# Fitting a nanobody to the charged face of an ArsR family regulator

A surface crowded with charges is a difficult place to bind, because water already solvates it well and a binder must compensate for each polar group it covers. This site, on a bacterial ArsR family transcriptional regulator, combines a glutamate-rich loop, strands bearing arginines, and helical surface where aliphatic side chains lie among charged ones.

The target sequence, which may be one domain of the protein: MNMDPKELAKNAEDVATILKKLSNPYRLMILCCISENELTVGDLNKQVDLSQSALSQHLAKLRASNIVATRRESQTIYYRIADDRVKELLVILQEKFCPQK

The starting nanobody (VHH): QVQLVETGGGLVQPGGSLRLSCTASGFLFRAYSMNWVRQAPGKGLEWLSSILANNGARTYADSVKGRFTISRDNAKNTLYLQMNSLQPDDTAVYFCARSIGWRRRREYDYWGQGTQVTVSS

Here is the predicted structure of the unmutated complex.
């Protein structure tokens, strides 16, 4: 390994920060729901068993960290994954932990 | 860095066939829906075909349905377009493009530099 120790430590800190934001089962479920599509809070609430206020708090946390982004269409807000690294990580996690039959 | 490189273009006679390839690098290819788009001389961009990341479902513009076939090989990081029954109207620069992630809108975040297809006698 030829990486500078300062670069390794910085990279590890950046990765750990992202992983900390993903280390919640409800946030993982939200991200999986929007991995290939965009959904409203109402759409997500049909699939994630939380109060709408708790769901909105998780979405706000993901939005503040730039993991998700929103798009407004008229009076409707849609959520999507905005971080390619997170999208790609979720695909790998699904492949390893949720094998298809 | 994300890179898409199209190859396989060229000069072909009317009624002929070509197979285009697009080699992807710098991202997890299998995680993304992919597209073929073309631009004829003096014309705007025309979406031709898409293939979904998750289930491989394919869609086509009416103008190419039945003549063109999109496919992908995730192990080789390559997208393909088989083009049959080519006509002069198919003359264009052909691009592969990566979907931003929602399919209702034809939005792409990365493009190749394109490959020229010319259909002429």
């Amino acid at each position: 390994m030829n990486m500078d120790p300062k670069e390794l430590a910085k990279n590890a800190e950046d990765v750990a920060t992202i992983l900390k934001k993903l280390s919640n089962p409800y946030r993982l479920m939200i991200l999986c729901c929007i991995s290939e599509n965009e959904l409203t809070v109402g759409d997500l609430n049909k699939q994630v068993d939380l109060s709408q206020s708790a769901l909105s708090q998780h979405l706000a946390k993901l939005r503040a960290s730039n993991i998700v982004a929103t798009r407004r269409e008229s009076q409707t807000i849609y959520y999507r994954i905005a971080d390619d690294r997170v999208k790609e990580l979720l695909v790998i996690l699904q492949e390893k932990f949720c094998p298809q039959k | 860095q994300v890179q898409l490189v199209e190859t396989g273009g060229g000069l072909v006679q009317p009624g002929g066939s070509l197979r285009l390839s697009c080699t992807a690098s710098g991202f997890l290819f299998r995680a993304y829906s992919m597209n073929w788009v073309r631009q004829a001389p003096g014309k705007g961009l025309e979406w031709l075909s898409s293939i979904l990341a998750n289930n491989g479902a394919r869609t086509y513009a009416d103008s190419v349905k039945g003549r063109f076939t999109i496919s992908r090989d995730n192990a080789k990081n390559t997208l393909y377009l088989q083009m049959n029954s080519l006509q002069p109207d198919d003359t264009a620069v052909y691009f592969c493009a990566r979907s931003i992630g929602w399919r209702r809108r034809r939005e792409y975040d990365y493009w190749g530099q394109g490959t020229q297809v010319t259909v002429s006698s």

Numbering runs sequentially along each chain and follows no antibody scheme. All substitutions are in the nanobody, whose binding loops are CDR1, CDR2 and CDR3. However reasonable they look, the structures and outcomes here are computed, not measured.

## 1. Arg98Leu

Arg98Leu is far inferior by the score to the starting sequence, which remains the working design. Arg98 in CDR3 forms a salt bridge with target Asp84, which leucine cannot do. The lost charge may matter, but the mutant has no reliable modelled position on the target to confirm this.

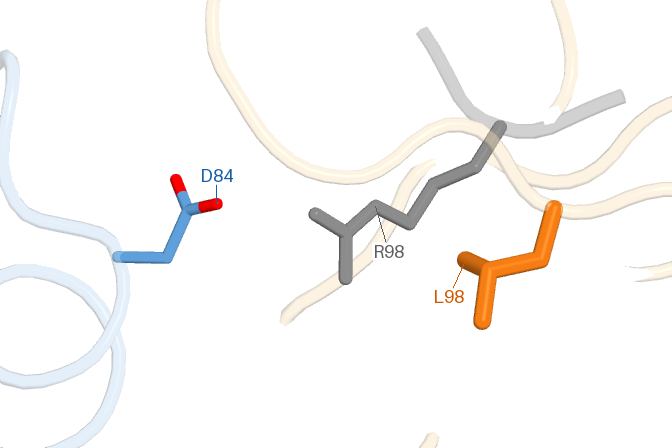
Arg98Leu beside target Asp84, with the old side chain in gray, the new one in orange and the target in blue. Only one of the repeated predictions is pictured each time, with dashes for its possible hydrogen bonds; only those that persist from model to model count as bonds in the text.

## 2. Leu28Gln

With Leu28Gln, the design is far inferior. Leu28 in CDR1 rests against Glu88, Val91 and Ile92 on a target helix. The mutant cannot be placed with confidence, though a polar amide is plausibly a poor partner for this largely aliphatic patch.

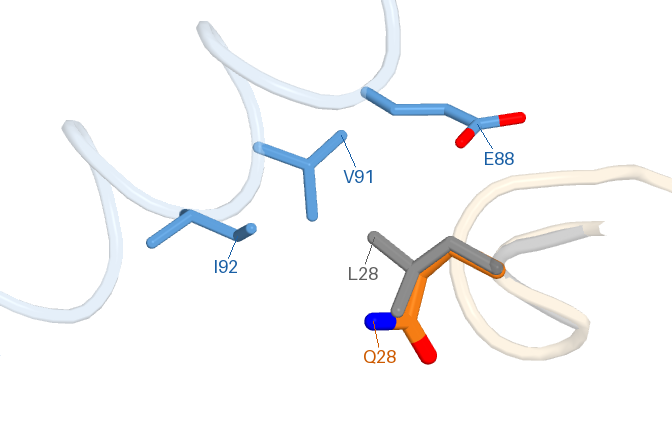
Leu28Gln, overlaid on the earlier design's pose, with target Glu88, Val91 and Ile92.

## 3. Trp102Ser

Trp102Ser is superior by the score and enters the working design. In CDR3, tryptophan lies against target Glu38 and Arg80, whereas serine touches Glu38 and hydrogen bonds to it. Binder Gly101 also gains a main-chain hydrogen bond with target Asn37, and binder Arg105 settles against target Arg71. Removing the bulky ring may let CDR3 fit the target loop more closely.

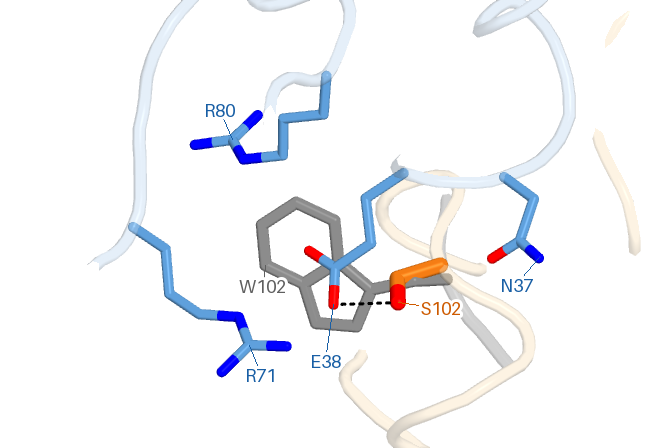
Trp102Ser with target Asn37, Glu38, Arg71 and Arg80.

## 4. Arg98Tyr and Arg103Asn

Together, Arg98Tyr and Arg103Asn leave the score about level and are not kept. Tyr98 gives up the bridge to target Asp84. Arg103 touches target Asn37 and makes a backbone hydrogen bond to it, while Asn103 only grazes target Glu36. Binder Ile100 shifts from target Arg80 to Ile81, Ala82 and Asp84, and binder Asp109 no longer sits near the like-charged Asp84. These changes may offset the lost bridge.

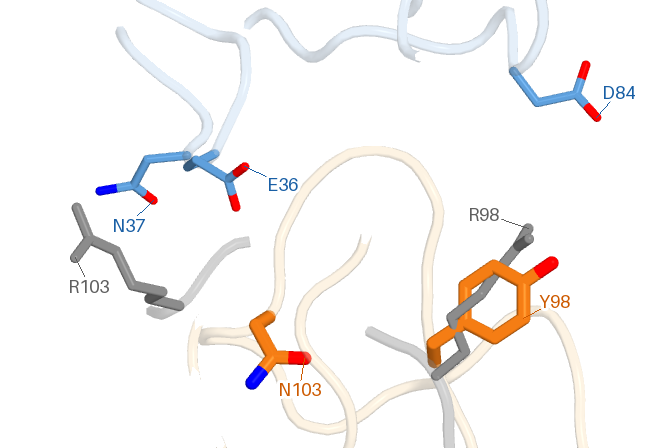
Arg98Tyr and Arg103Asn with target Glu36, Asn37 and Asp84.

## 5. Gly101Val

Gly101Val scores on a par with the working design, which stays unchanged. Valine trades glycine's main-chain hydrogen bond with target Asn37 for packing against Asn37, Glu38 and Arg80. Binder Ser102 switches its hydrogen bond from target Glu38 to Glu36, while binder Ser33 loses its bond to Glu36. The gains and losses appear to cancel.

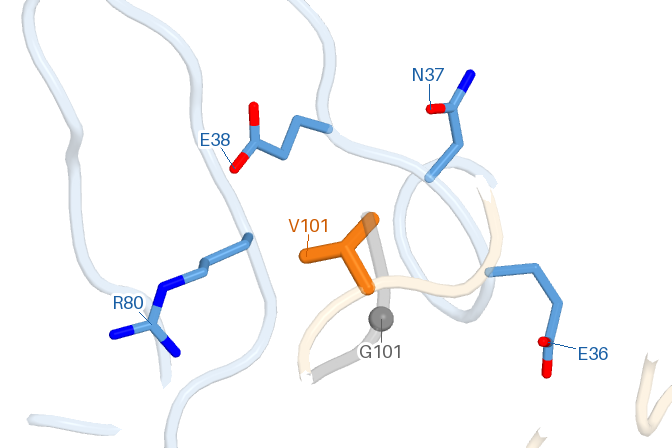
Gly101Val with target Glu36, Asn37, Glu38 and Arg80.

## 6. Arg103Asn

Arg103Asn alone makes little difference to the score and is set aside. Asparagine loses arginine's hold on target Asn37 and finds no stable partner. The hydrogen bonds from binder Gly101 to target Asn37 and from binder Ser102 to target Glu38 also disappear. The contacts do not explain why this costs so little.

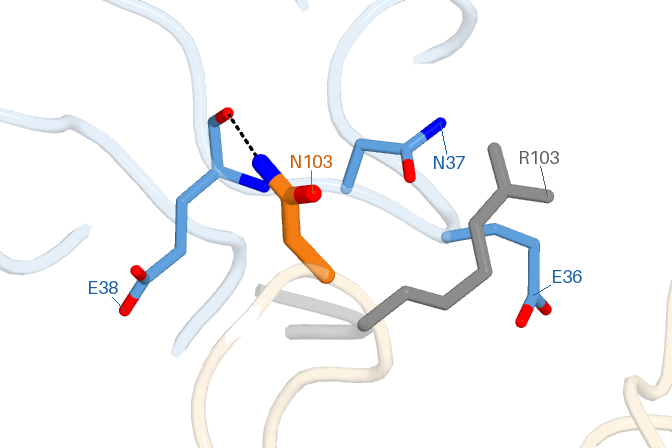
Arg103Asn beside target Glu36, Asn37 and Glu38.

## 7. Gly56Asn and Arg103Asp

The mutant carrying Gly56Asn and Arg103Asp roughly ties with the working design and does not replace it. Position 56 in CDR2 has no lasting target contact in either form. Asp103 leaves target Asn37 and merely brushes Glu36, and binder Gly101 and Ser102 lose their hydrogen bonds to that loop. A new salt bridge from binder Arg105 to target Glu38 may compensate.

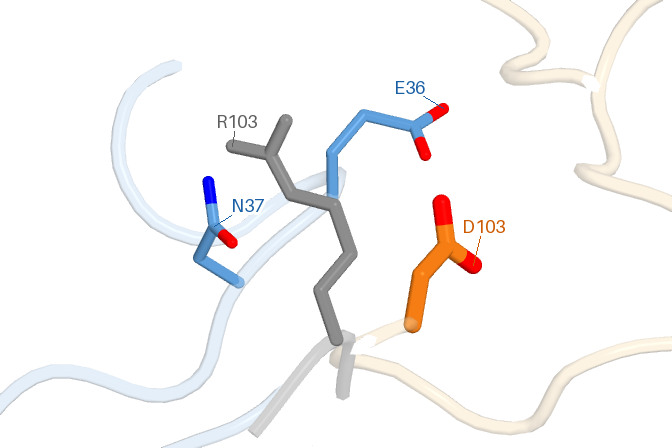
Arg103Asp beside target Glu36 and Asn37.

## 8. Asn54Ser

The score is essentially unchanged by Asn54Ser, so asparagine stays. Asn54 in CDR2 leans on target Glu36. Serine instead hydrogen bonds to that glutamate through its hydroxyl and backbone, joined by the backbone of binder Ala53. These bonds may only repay the cost of taking water from the carboxylate.

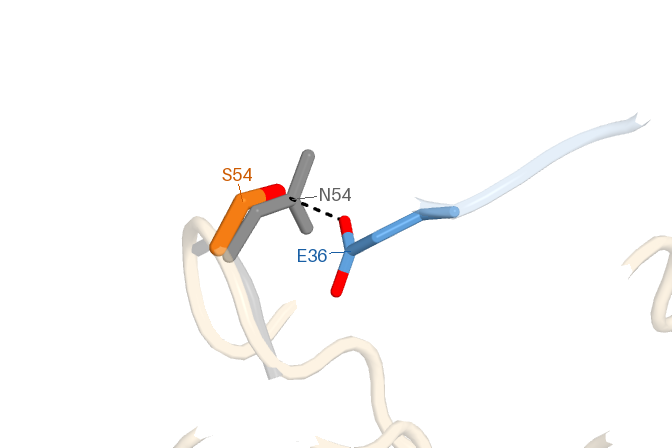
Asn54Ser beside target Glu36.

## 9. Leu28Tyr and Gly101Arg

Combining Leu28Tyr with Gly101Arg gives a far inferior mutant. Larger side chains replace both the leucine on the target helix and the glycine bonded to target Asn37, and no dependable binding geometry emerges. Crowding is possible at either position, and their effects cannot be separated.

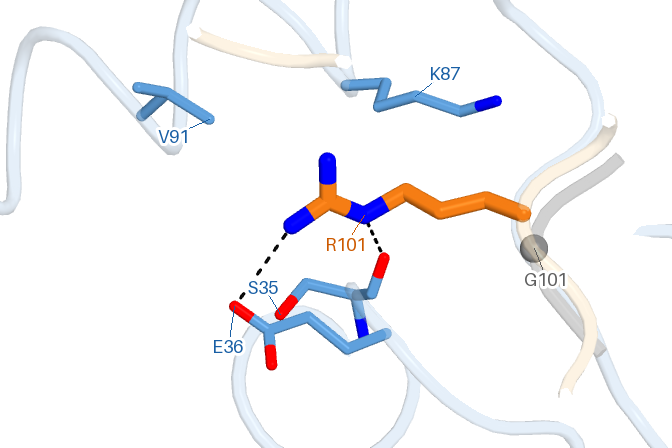
Gly101Arg with target Ser35, Glu36, Lys87 and Val91.

## 10. Ala31Gln and Ser33Asn

By the score, Ala31Gln with Ser33Asn is far inferior. In the working design's CDR1, Ala31 touches target Val91 and Ser33 hydrogen bonds to target Glu36. One or both positions may lack room for a longer amide, although the mutant's placement is too uncertain to show this.

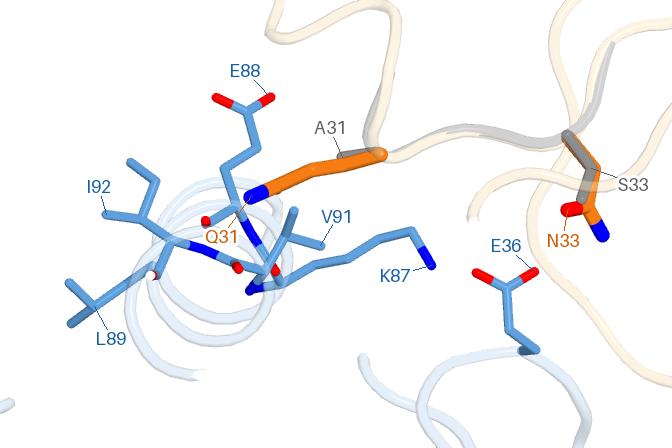
Ala31Gln and Ser33Asn, overlaid on the earlier design's pose, with target residues including Glu36, Lys87, Glu88 and Val91.

## 11. Gly101Val and Arg103Asn

Gly101Val with Arg103Asn is superior by the score, and both join Ser102 in the working design. Val101 exchanges glycine's bond to target Asn37 for packing against Glu38 and Arg80. Asn103 keeps contact with target Asn37 and now hydrogen bonds to the backbone of Glu38. Between them, Ser102 leaves target Glu38 for a main-chain hydrogen bond with Glu36.

Each substitution alone is neutral, so the gain belongs to the pair. Valine may restrict the loop to a shape in which the short asparagine can reach the target backbone.

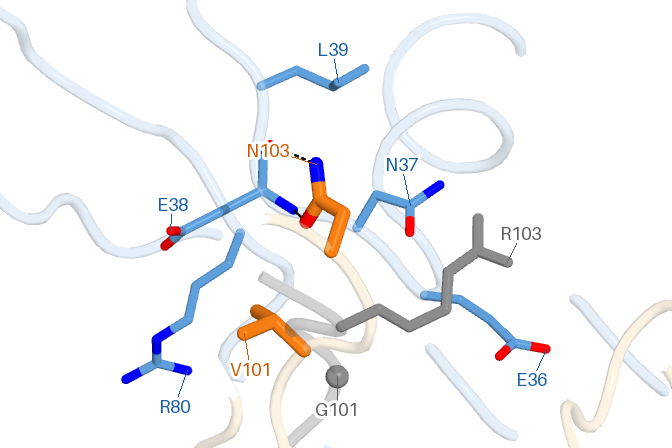
Gly101Val and Arg103Asn with target Glu36, Asn37, Glu38, Leu39 and Arg80.

## 12. Ser102Tyr

Ser102Tyr is inferior to the new working design. The main-chain hydrogen bond to target Glu36 persists and the ring adds no contact, so the contacts leave the decline unexplained. Taken with the earlier tryptophan, the result suggests that bulky aromatics suit this position poorly.

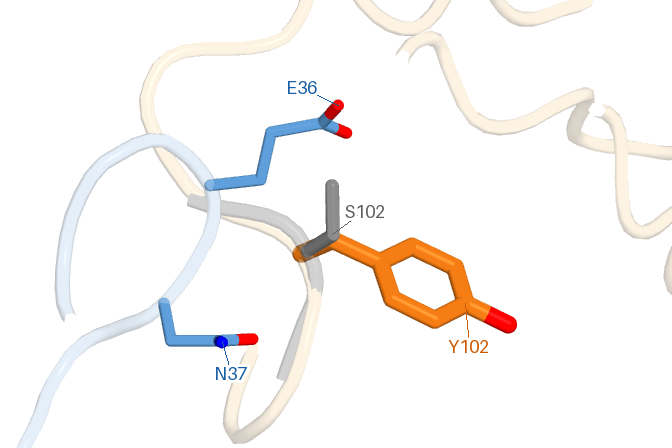
Ser102Tyr beside target Glu36 and Asn37.

## 13. Tyr32Arg and Arg105Tyr

Pairing Tyr32Arg with Arg105Tyr makes the design far inferior. Tyr32 in CDR1 lies along target Lys87 and Glu88 and hydrogen bonds to the latter. Arg105 in CDR3 forms a salt bridge with target Glu38 while touching the like-charged Arg71. Disturbing either arrangement could be responsible, and the mutant yields no trustworthy complex to distinguish them.

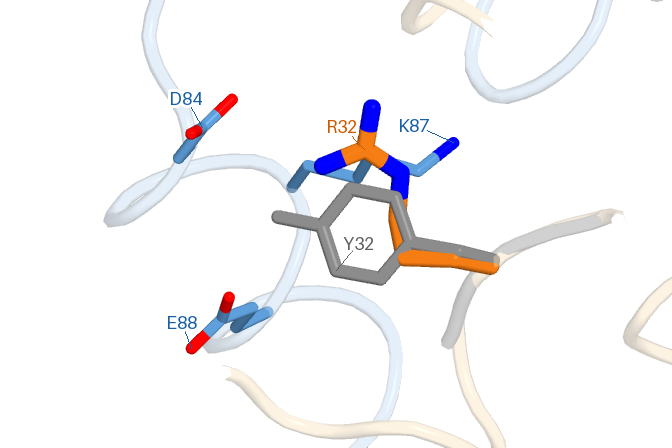
Tyr32Arg, overlaid on the earlier design's pose, with target Asp84, Lys87 and Glu88.

## 14. Ser33Met and Ser102Asp

Ser33Met plus Ser102Asp is inferior by the score. Met33 loses serine's hydrogen bond to target Glu36, while Asp102 retains the main-chain bond there. Binder Asn54 also leaves Glu36, and binder Asn103 releases target Asn37 and moves its hydrogen bond from the backbone of Glu38 to the side chain. The missing hydroxyl, the extra negative charge near an acidic loop, or both may account for the drop.

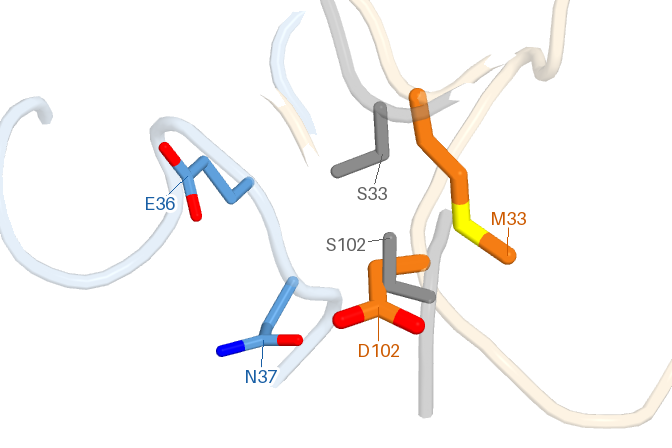
Ser33Met and Ser102Asp with target Glu36 and Asn37.

## 15. Tyr32Arg and Asn54Arg

With Tyr32Arg and Asn54Arg, the mutant is far inferior. The original residues contact target Lys87 and Glu88, and target Glu36, respectively, but where the arginines sit is uncertain. Tyr32Arg is shared with mutant 13, which casts suspicion on it without isolating it. Adding positive charge near acidic residues is apparently not enough.

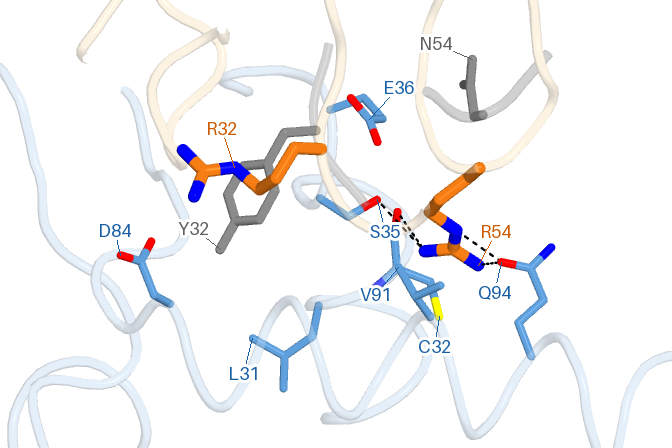
Tyr32Arg and Asn54Arg with target residues including Ser35, Glu36, Asp84 and Val91.

## 16. Asn54Ser and Asn103Pro

Asn54Ser combined with Asn103Pro scores as inferior. Ser54 again replaces packing with hydrogen bonds to target Glu36, but Pro103 loses the contacts with target Asn37 and Glu38. Elsewhere in CDR3, Ile100, Ser102 and Arg104 part from target Arg80, Glu36 and Asp43, respectively. Since Asn54Ser is neutral in an earlier background, loop distortion by proline is the likelier cause, though unproven.

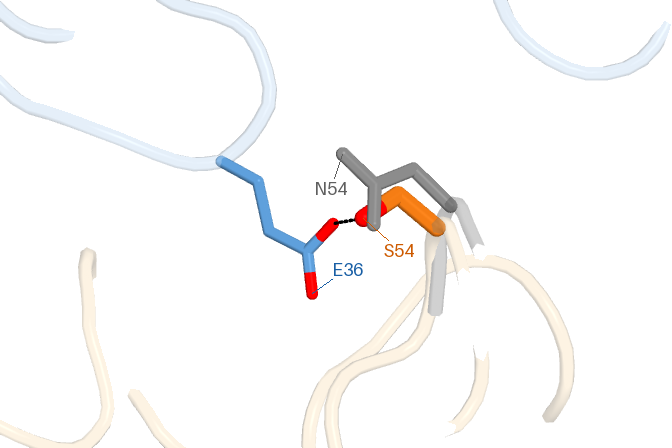
Asn54Ser with target Glu36.

## 17. Ile100Trp

Ile100Trp is far inferior by the score. Isoleucine rests on target Arg80, whereas tryptophan spreads across Ile81, Ala82, Asp83, Asp84 and Lys87. Meanwhile, binder Arg104 loses its salt bridge to target Asp43 and its contact with Tyr78, and binder Asn103 leaves target Asn37. The large ring seems to gain its footprint at the expense of the rest of CDR3.

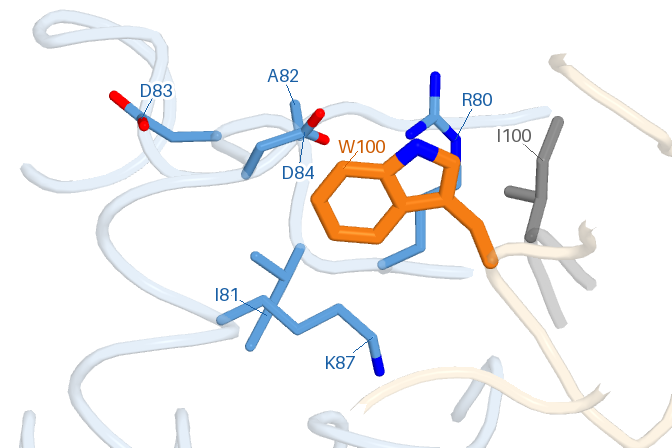
Ile100Trp with target Arg80 through Asp84 and Lys87.

## 18. Phe27Lys

Phe27Lys produces a far inferior mutant. Either side chain only skims target Glu88, so direct contact offers no explanation. Binder Arg30 stops packing against target Glu95, and binder Arg104 loses target Asp43 and Tyr78. Phenylalanine may support the shape of CDR1 from within, a role that charged lysine would fill poorly.

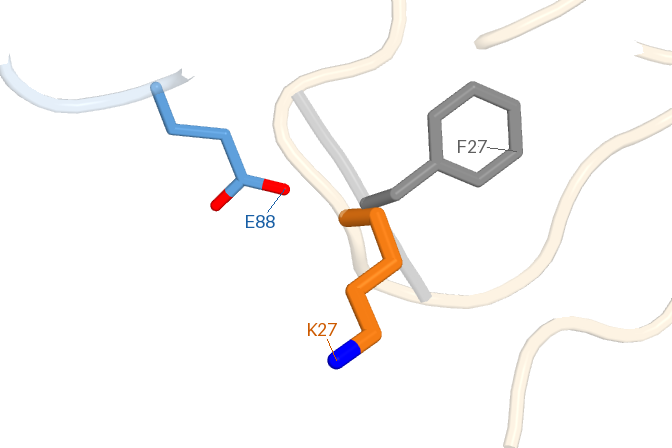
Phe27Lys beside target Glu88.

## 19. Leu28Met and Arg98His

Leu28Met with Arg98His is far inferior to the working design. Methionine preserves leucine's contacts with target Glu88 and Ile92, but histidine loses the bridge to target Asp84. Binder Ile100, Asn103 and Arg104 also lose their links to target Arg80, the Glu38 backbone and Asp43, respectively. This suggests a displaced CDR3, though neither substitution is tested alone.

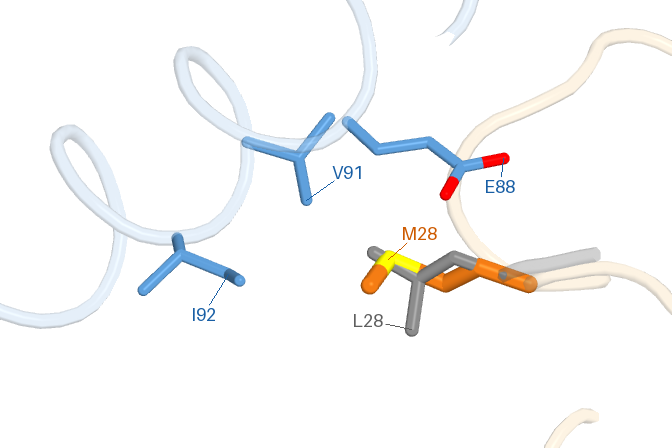
Leu28Met with target Glu88, Val91 and Ile92.

## What this target asks of a binder

The best design overall is mutant 11, carrying Gly101Val, Trp102Ser and Arg103Asn. It is far superior to the start by the score, and its interface is predicted with moderate confidence.

The final sequence: QVQLVETGGGLVQPGGSLRLSCTASGFLFRAYSMNWVRQAPGKGLEWLSSILANNGARTYADSVKGRFTISRDNAKNTLYLQMNSLQPDDTAVYFCARSIVSNRRREYDYWGQGTQVTVSS

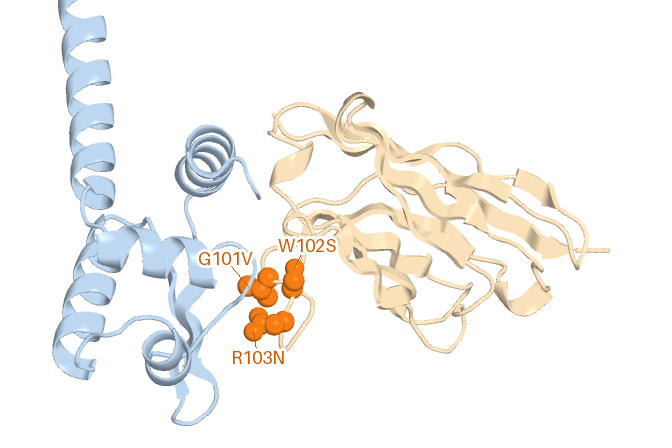
The whole final complex, with the target in pale blue, the binder in pale orange and side chains that differ from the start as orange spheres.

Along the target helix, the predictions favor an aliphatic Leu28 against target Ile92, a small Ala31 against Val91, an aromatic hydrogen bond donor in Tyr32 at Glu88, and a cationic Arg30 at Glu95, although position 30 is never varied. They also favor keeping binder Phe27 despite its marginal contact.

At the target's Glu36 to Glu38 loop, they favor compact, uncharged binder residues: Ser33, Ser102, and the pair Val101 and Asn103, which combine close packing with hydrogen bonds to the target backbone. Binder position 54 accepts asparagine or serine. Around these, the best model keeps Ile100 on target Arg80 and pairs binder Arg98, Arg104 and Arg105 with target Asp84, Asp43 and Glu38. Tyrosine at 98 is tolerated in one combination, while loss of the Arg104 bridge accompanies several inferior mutants.

The predictions argue against bulky aromatics at binder positions 100 and 102, glutamine at 28, lysine at 27 and leucine at 98, and less certainly against arginine at 32 and proline at 103. They favor a CDR3 that fits as a whole over any single side chain that touches more of the target.